Researcher: How does an antibody grip a surface where greasy isoleucines and tyrosines lie among charged side chains? The target is the C-terminal domain of a CdiA tRNA nuclease from Uliginosibacterium sp., and the binder is an Fv.

Target: MYDIKTVKGKNGVYQNIRESLKKGQPDRFIIDGDYGGLTRELLDSEIARLERNGRSPTEIIAILGDGSIIYWP

Starting Fv: VH: QVQLQQSGPELVRPGVSVKISCKGSGYTFTDYALHWVKQSHAKSLEWIGVFIPIIGKANYNQKFKGRATMTVDKSSSTAYMELARLTSEDSAIYYCARQPLEPKSGHVIDYWGQGTSVTVSS VL: DIVLTQSPASLAVSLGQRATISCRASESPNENGRNQYNWFQQKPGQPPKLLISATSKLGSGVPARFIGSGSGTDFSLNIHPVEEDDTAMYFCQQNHNFTFTFGGGTKLEIK

A model of the two together, with the target as the first chain:
């Protein structure tokens, strides 16, 4: 199932996902980045940061600041 | 077992609004996104938008943005779509349809409501 | 926005023969498999029903005589052998993330 996170700062995607993965919780996420103005570019760079640090989410549904709703990868 | 039960036919005058309901049963309502689709008299299908109940967020086809409003009451597993400032061009059958949130289920509409007929006449 | 151009608009096919319906997308988005092409069948007086997903995957309870194929921007639905019960509208549909686009539809009649 999905872990649901609301993110508002530039590091919110990385921090929230890292903390969930460290706890062994679900590896699928819904990221509400609407209010915080999340972009696809920022989402991709934050996940790349997770991957460089040895953590990999399986699936993300992200709500971006422009209102679009996307899948990652 | 799975049902998306839509409200009954609507006959309305131009310039008013209509609000259509779609009640989901036989499945976990918050595991799905809900789409609204218009089918004109010429049978063409037109996407209105999507609502994701678990997070309360919507995305609209630009053509309907500002006229269509999608909402959900999670406690009753019921979705609503309100269309404002109706004209004769809005006379159509309106469907709700569900899409699994999880990608391994196909990323596709797997069930449609029965449709709600809206007739706009003077 | 992706435009789906479906052809023909109508098709009359003899019982037992092959029906071929084509769908062309205006572009093919470069996404990690999140762009899918689907086919829906709508019999008279009924809502649409999923027929084929992800280009070629049969929907639940759909007989194997329905064959979806395609790649890039060109997709097709083949029905062989055509049966009386296949009288319906057929729609191709594309989803990119949570955004949908429909083709104009093809009316199939059995002559």
């Amino acid at each position: 199932m999905y872990d649901i996170k609301t993110v508002k700062g530039k590091n919110g995607v990385y921090q929230n996902i890292r903390e969930s993965l460290k706890k062994g919780q679900p590896d699928r996420f819904i990221i509400d980045g609407d209010y915080g103005g999340l972009t696809r570019e920022l989402l991709d760079s934050e996940i790349a940061r997770l991957e460089r640090n040895g953590r990999s989410p399986t699936e993300i549904i992200a709500i971006l600041g422009d209102g679009s709703i996307i899948y990652w990868p | 077992q799975v049902q998306l039960q839509q409200s009954g036919p609507e006959l309305v005058r131009p310039g008013v609004s209509v609000k259509i309901s779609c009640k989901g049963s036989g499945y976990t309502f918050t595991d799905y996104a809900l789409h609204w689709v218009k089918q004109s008299h010429a049978k063409s299908l037109e996407w209105i938008g999507v609502f994701i109940p678990i997070i309360g967020k919507a995305n609209y086809n630009q053509k309907f943005k500002g006229r269509a409003t999608m909402t959900v009451d999670k406690s009753s597993s019921t979705a609503y779509m309100e269309l404002a400032r109706l004209t004769s061009e809005d006379s159509a059958i309106y469907y709700c349809a569900r899409q699994p949130l999880e990608p391994k289920s196909g990323h596709v509409i797997d069930y449609w409501g029965q449709g709600t007929s809206v007739t706009v006449s003077s | 926005d992706i435009v789906l151009t479906q052809s023909p608009a109508s098709l009359a096919v003899s019982l037992g023969q092959r029906a071929t319906i084509s769908c062309r997308a205006s572009e093919s988005p470069n996404e990690n498999g999140r762009n899918q092409y689907n086919w829906f069948q709508q019999k008279p007086g009924q809502p649409p029903k999923l027929l084929i997903s992800a280009t070629s995957k049969l929907g639940s309870g759909v007989p194997a005589r329905f064959i979806g194929s395609g790649s890039g921007t060109d997709f097709s639905l083949n029905i062989h052998p055509v049966e009386e019960d296949d009288t319906a509208m057929y729609f191709c549909q594309q989803n990119h993330n949570f955004t949908f686009t429909f083709g104009g539809g093809t009316k199939l009649e059995i002559k």

Modeller: It has to cover the nonpolar patches without leaving charges or hydrogen-bonding groups stranded. The structures and effects on binding here all come from computation, not experiment. Numbering runs sequentially along each chain. HC and LC mark the binder's heavy and light chains, and residues with no chain label are the target's.

Researcher: Would LC N32R be preferred over the starting design?

Modeller: Yes, it is predicted to bind better. LC Asn32 only rests against target Pro73. Arginine keeps that contact, reaches Trp72, forms a salt bridge with Asp44 and hydrogen-bonds through its backbone to Arg40. A long, positive side chain probably suits the acidic residue on this helix. This variant becomes the current lead.

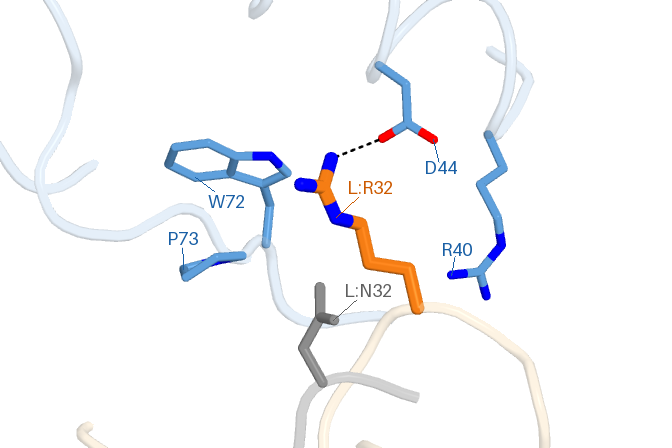
LC N32R near target Arg40, Asp44, Trp72 and Pro73, with the old side chain gray, the new one orange and target residues blue. Here and below, any dashes link polar atoms that lie close in one sampled model; the text goes by what most predictions agree on, which may be fewer bonds.

Researcher: Should LC R32P/F98G be avoided?

Modeller: Yes, predicted binding drops sharply. Proline at LC 32 loses all of the arginine's lasting contacts. Glycine at LC 98 gains a backbone hydrogen bond with target Ile69, but removes the ring covering Ile61, Ile69 and Tyr71. Either loss could be costly, and this variant cannot separate them.

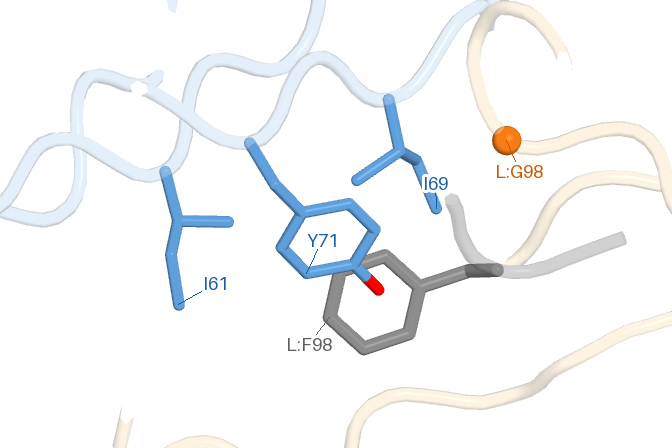
LC F98G with target Ile61, Ile69 and Tyr71.

Researcher: Describe how LC R32T/R34W binds compared with the current lead.

Modeller: It is modelled to bind more weakly. LC Thr32 keeps the backbone hydrogen bond to target Arg40 but gives up Asp44, Trp72 and Pro73. LC Trp34 lies against Tyr71, as the arginine does. The missing salt bridge is a plausible cause, though either mutation may contribute.

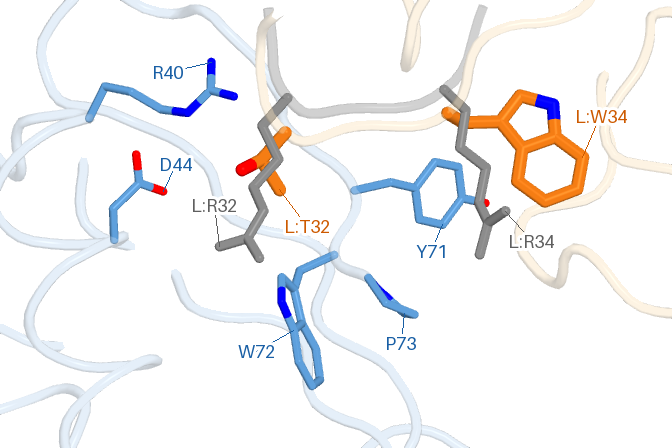
LC R32T/R34W with target Arg40, Asp44, Tyr71, Trp72 and Pro73.

Researcher: Can you help me understand the effect of HC P103L/LC N97D on recognition?

Modeller: Predicted recognition improves. HC Leu103 keeps the proline's contact with target Tyr71 and hydrogen-bonds to Glu59 through its backbone, plausibly using the amide hydrogen that proline lacks. LC Asp97 retains the asparagine's Ile70 contact and its bond to the Tyr71 backbone, and now also leans against Tyr71. Nearby, HC Glu102 gains a backbone bond to Tyr2, while LC Arg34 leaves Tyr71. Neither mutation can take sole credit, and both join the current lead.

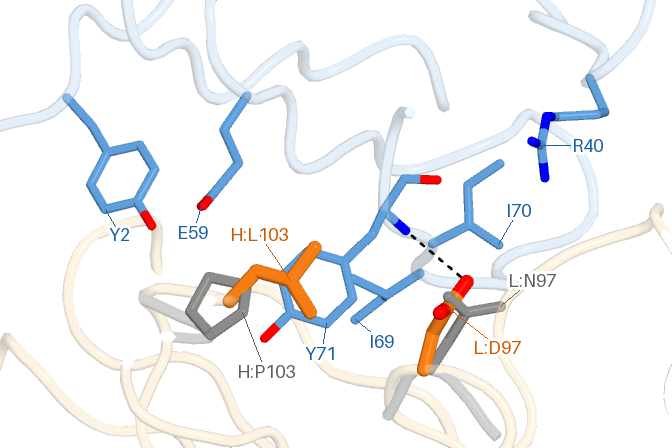
LC N97D and HC P103L with target Tyr2, Glu59, Ile70 and Tyr71.

Researcher: Would HC L101R be preferred over the current lead?

Modeller: No, the lead is predicted to bind far better. HC Leu101 sits against target Ile61 while its backbone hydrogen-bonds to Tyr2 and Tyr71. Arginine still reaches Ile61 and bonds to Tyr2, but the original backbone bonds disappear. HC Glu102 also loses its Tyr2 bond and ends up near the like-charged Glu59. A charge on this nonpolar patch seems to unsettle the loop.

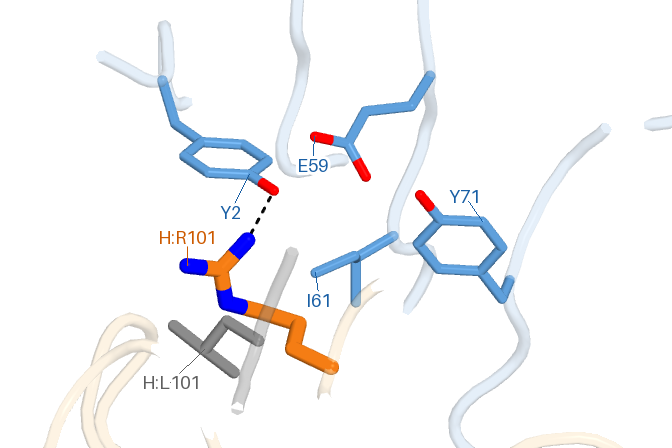
HC L101R with target Tyr2, Glu59, Ile61 and Tyr71.

Researcher: Is LC R34I something to avoid?

Modeller: Yes, computed binding falls. In the current lead, LC Arg34 hydrogen-bonds to the backbone of target Pro73. Isoleucine's side chain cannot do that and settles against Tyr71, which apparently does not compensate.

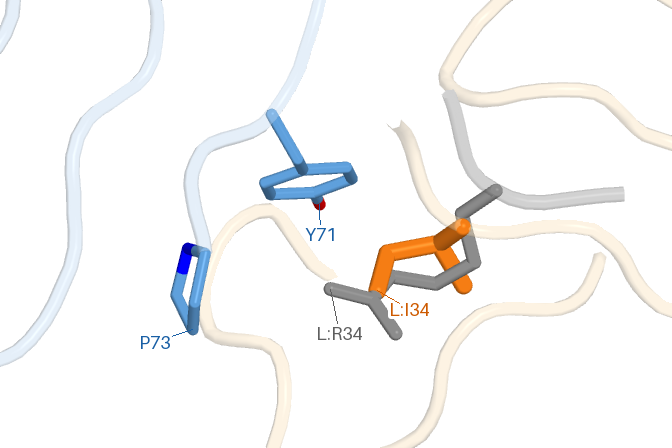
LC R34I with target Tyr71 and Pro73.

Researcher: How does HC L101P compare with the current lead?

Modeller: It is expected to bind much more weakly. Proline only grazes target Glu59 and Tyr71, losing the leucine's Ile61 contact and backbone bonds. HC Glu102 lets go of Tyr2, and HC Ile54 and HC Ile55 leave Ile4. Proline's constrained backbone, with no amide hydrogen, probably cannot hold the arrangement that leucine does.

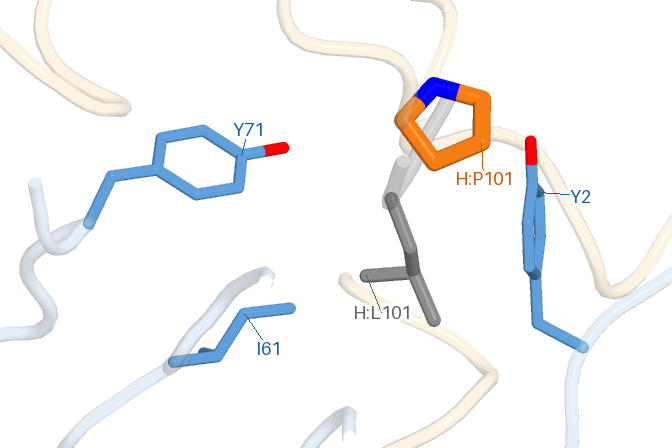
HC L101P with target Tyr2, Ile61 and Tyr71.

Researcher: What does LC G33S do to recognition?

Modeller: It looks essentially the same in the prediction. Glycine and serine alike just brush target Arg40, and some extra contacts elsewhere bring no clear benefit. The lead stays unchanged.

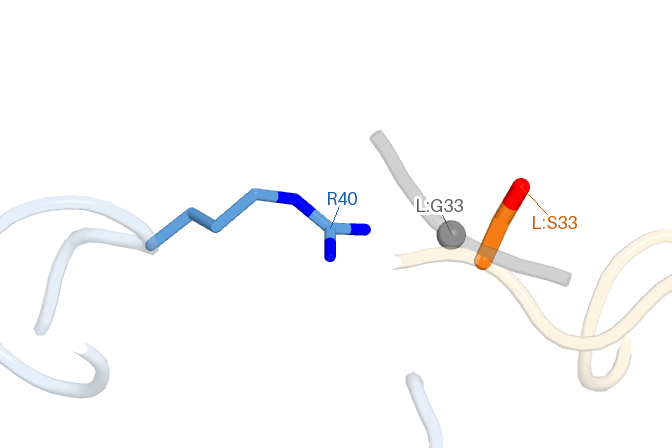
LC G33S beside target Arg40.

Researcher: Would HC I54T/LC G33L be preferred over the current lead?

Modeller: No, neither is predicted to bind better. HC Thr54 trades the isoleucine's contact with target Ile4 for one with Ile30, while LC Leu33 only skims Arg40 and Ile70. Both positions seem tolerant, although opposing effects could cancel. Neither mutation is kept.

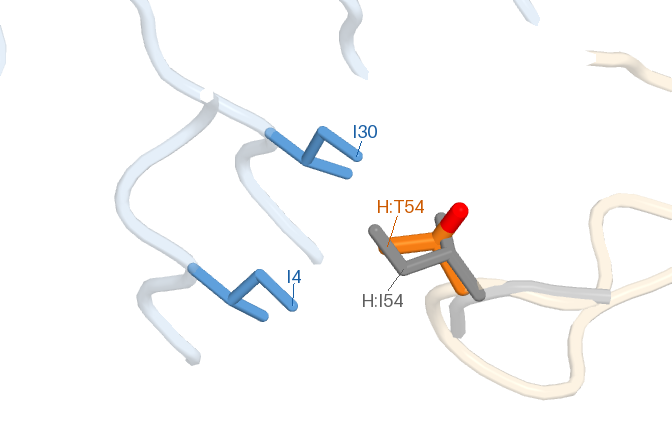
HC I54T with target Ile4 and Ile30.

Researcher: Should HC L101Y be avoided?

Modeller: Yes, modelled binding drops, though less than with arginine or proline. Tyrosine preserves the backbone bonds to target Tyr2 and Tyr71 and the Ile61 contact, and adds packing against Tyr2 and Ile30. The surviving bonds may limit the damage, but the contacts do not explain the decline itself.

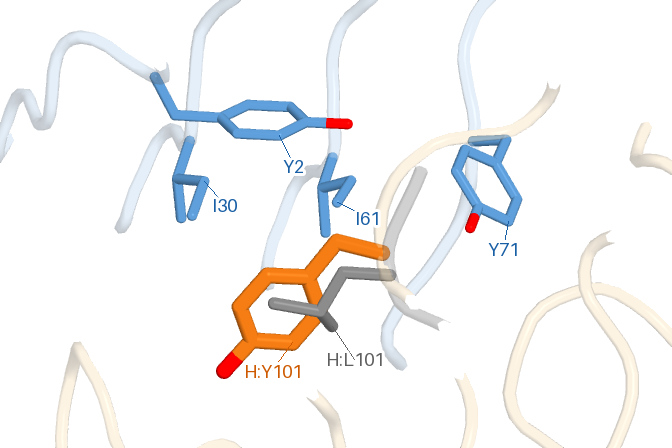
HC L101Y with target Tyr2, Ile30, Ile61 and Tyr71.

Researcher: Describe how HC H107F binds relative to the current lead.

Modeller: Much more weakly, by prediction. Phenylalanine meets target Tyr71 as histidine does, but its neighbours suffer. HC Leu101 loses its backbone bond to Tyr71, and HC Glu102 loses its Tyr2 bond and a salt bridge with Arg28. A new salt bridge from LC Asp97 to Arg40 does not make up for it.

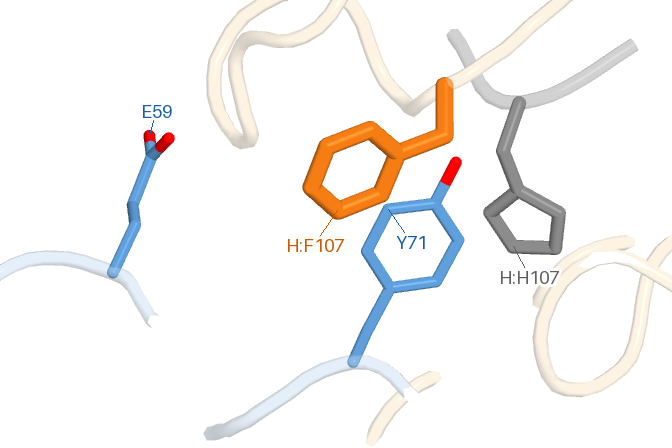
HC H107F with target Glu59 and Tyr71.

Researcher: I wonder how HC H107Y affects recognition.

Modeller: Predicted recognition suffers badly. Tyrosine also lies against target Tyr71, and the same links from HC Leu101 and HC Glu102 vanish despite added packing elsewhere. Since both larger rings do this, histidine's compact shape or ring nitrogens probably help position the HC CDR3 loop.

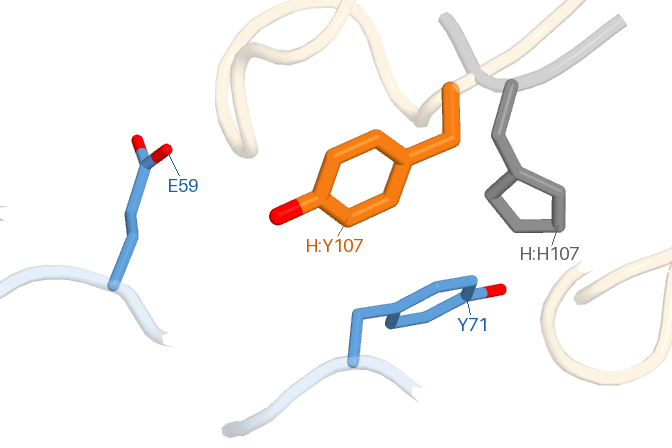
HC H107Y with target Glu59 and Tyr71.

Researcher: Would HC I55V be preferred over the current lead?

Modeller: Yes, it is computed to bind better. Valine keeps the isoleucine's contacts with target Ile4 and Ile30 but drops Ile63. Meanwhile HC Asn59 gains contact with Gly67, HC Leu101 with Tyr2 and HC Leu103 with Glu59. The shorter side chain may let the surfaces settle together, although the last two gains also appear in variants that do not improve. This becomes the current lead.

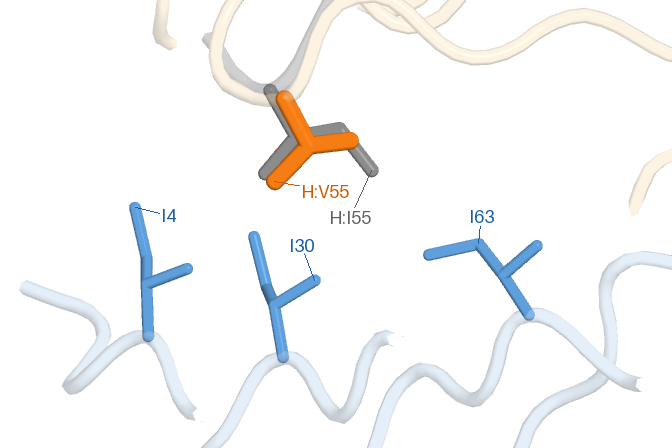
HC I55V with target Ile4, Ile30 and Ile63.

Researcher: Is LC D97A one to avoid?

Modeller: Yes, expected binding falls. Alanine still touches target Ile70 and Tyr71, but HC Asn59 leaves Gly67 and LC Arg32 moves off Arg40. The local contacts explain little, though aspartate's size or polarity may help seat the binder.

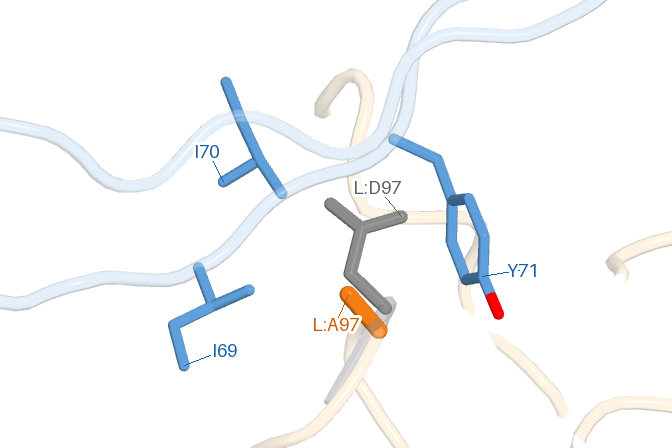
LC D97A with target Ile69, Ile70 and Tyr71.

Researcher: How does HC V108G bind compared with the current lead?

Modeller: About equally well, in the model. Neither valine nor glycine makes lasting contact with the target, which probably explains the indifference. The lead keeps valine.

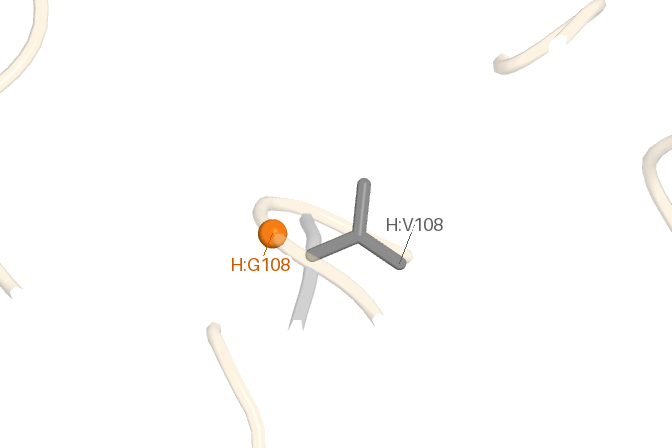
HC V108G, with no target residue close enough to be drawn.

Researcher: Help me understand what HC A33F/LC F100P does to recognition.

Modeller: It is predicted to suffer. HC Phe33 reaches target Ile61 and Tyr71, which alanine does not, but HC Val55 loses Ile30 and HC Leu103 no longer nestles against Glu59. LC 100 has no sustained target contact before or after. The new ring may crowd an occupied patch, or the proline may distort its loop, and the two cannot be told apart here.

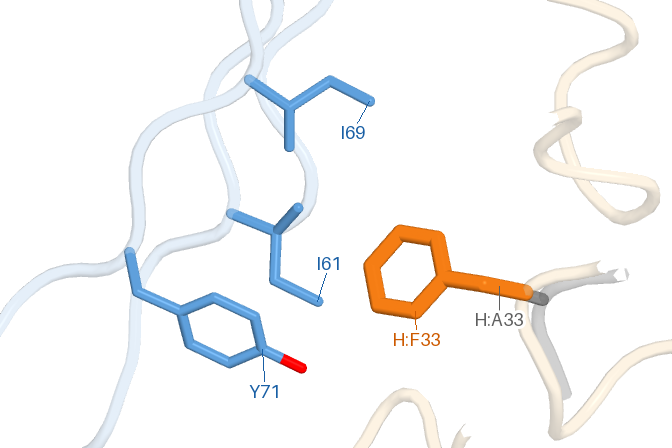
HC A33F with target Ile61, Ile69 and Tyr71.

Researcher: Would LC D97G be preferred over the current lead?

Modeller: No, the lead is predicted to bind far better. Glycine gives up the aspartate's packing against target Ile70 and Tyr71, only grazing Ile69 and Tyr71, and HC Asn59 again leaves Gly67. Alanine retains that packing and costs less, which suggests that a side chain matters here. Glycine may also loosen the loop.

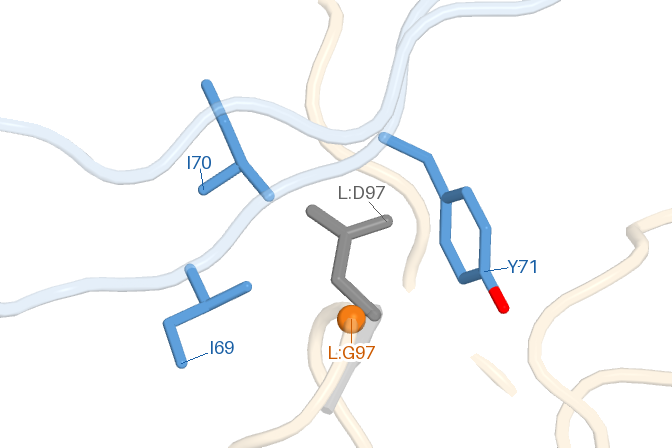
LC D97G with target Ile69, Ile70 and Tyr71.

Researcher: Which design is best overall?

Modeller: The one carrying HC I55V/P103L and LC N32R/N97D. It is predicted to bind far better than the starting design, and its interface is modelled with confidence.

Final Fv: VH: QVQLQQSGPELVRPGVSVKISCKGSGYTFTDYALHWVKQSHAKSLEWIGVFIPIVGKANYNQKFKGRATMTVDKSSSTAYMELARLTSEDSAIYYCARQPLELKSGHVIDYWGQGTSVTVSS VL: DIVLTQSPASLAVSLGQRATISCRASESPNERGRNQYNWFQQKPGQPPKLLISATSKLGSGVPARFIGSGSGTDFSLNIHPVEEDDTAMYFCQQNHDFTFTFGGGTKLEIK

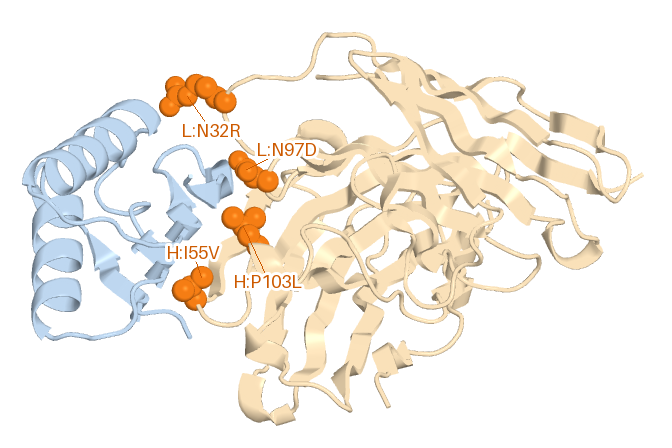
The whole final complex, with the target pale blue, the binder pale orange and side chains that differ from the start shown as orange spheres.

Researcher: So what does this target want from a binder?

Modeller: The predictions favor closely fitted nonpolar side chains over the target's strands: HC Val55 on Ile4 and Ile30, HC Leu101 on Ile61, and LC Phe98 across Ile61, Ile69 and Tyr71. They favor an HC CDR3 whose backbone can hydrogen-bond to Tyr2, Glu59 and Tyr71, with histidine at HC 107. Aspartate at LC 97 and leucine at HC 103 also flank Tyr71, though their gain is seen only as a pair.

Around that core, they favor complementary charges. LC Arg32 pairs with Glu41 and Asp44 in the final model, despite lying near Arg40. HC Glu102 pairs with Arg28, and HC Lys57, never varied, with Asp32 and Asp34. Arginine also fares better than isoleucine at LC 34.

LC 33, HC 108 and perhaps HC 54 look tolerant. The predictions argue against arginine, proline or tyrosine at HC 101, larger rings at HC 107, and trimming LC 97 to alanine or glycine. Extra contact alone is a poor guide here, especially when it comes at the cost of the loop's backbone hydrogen bonds.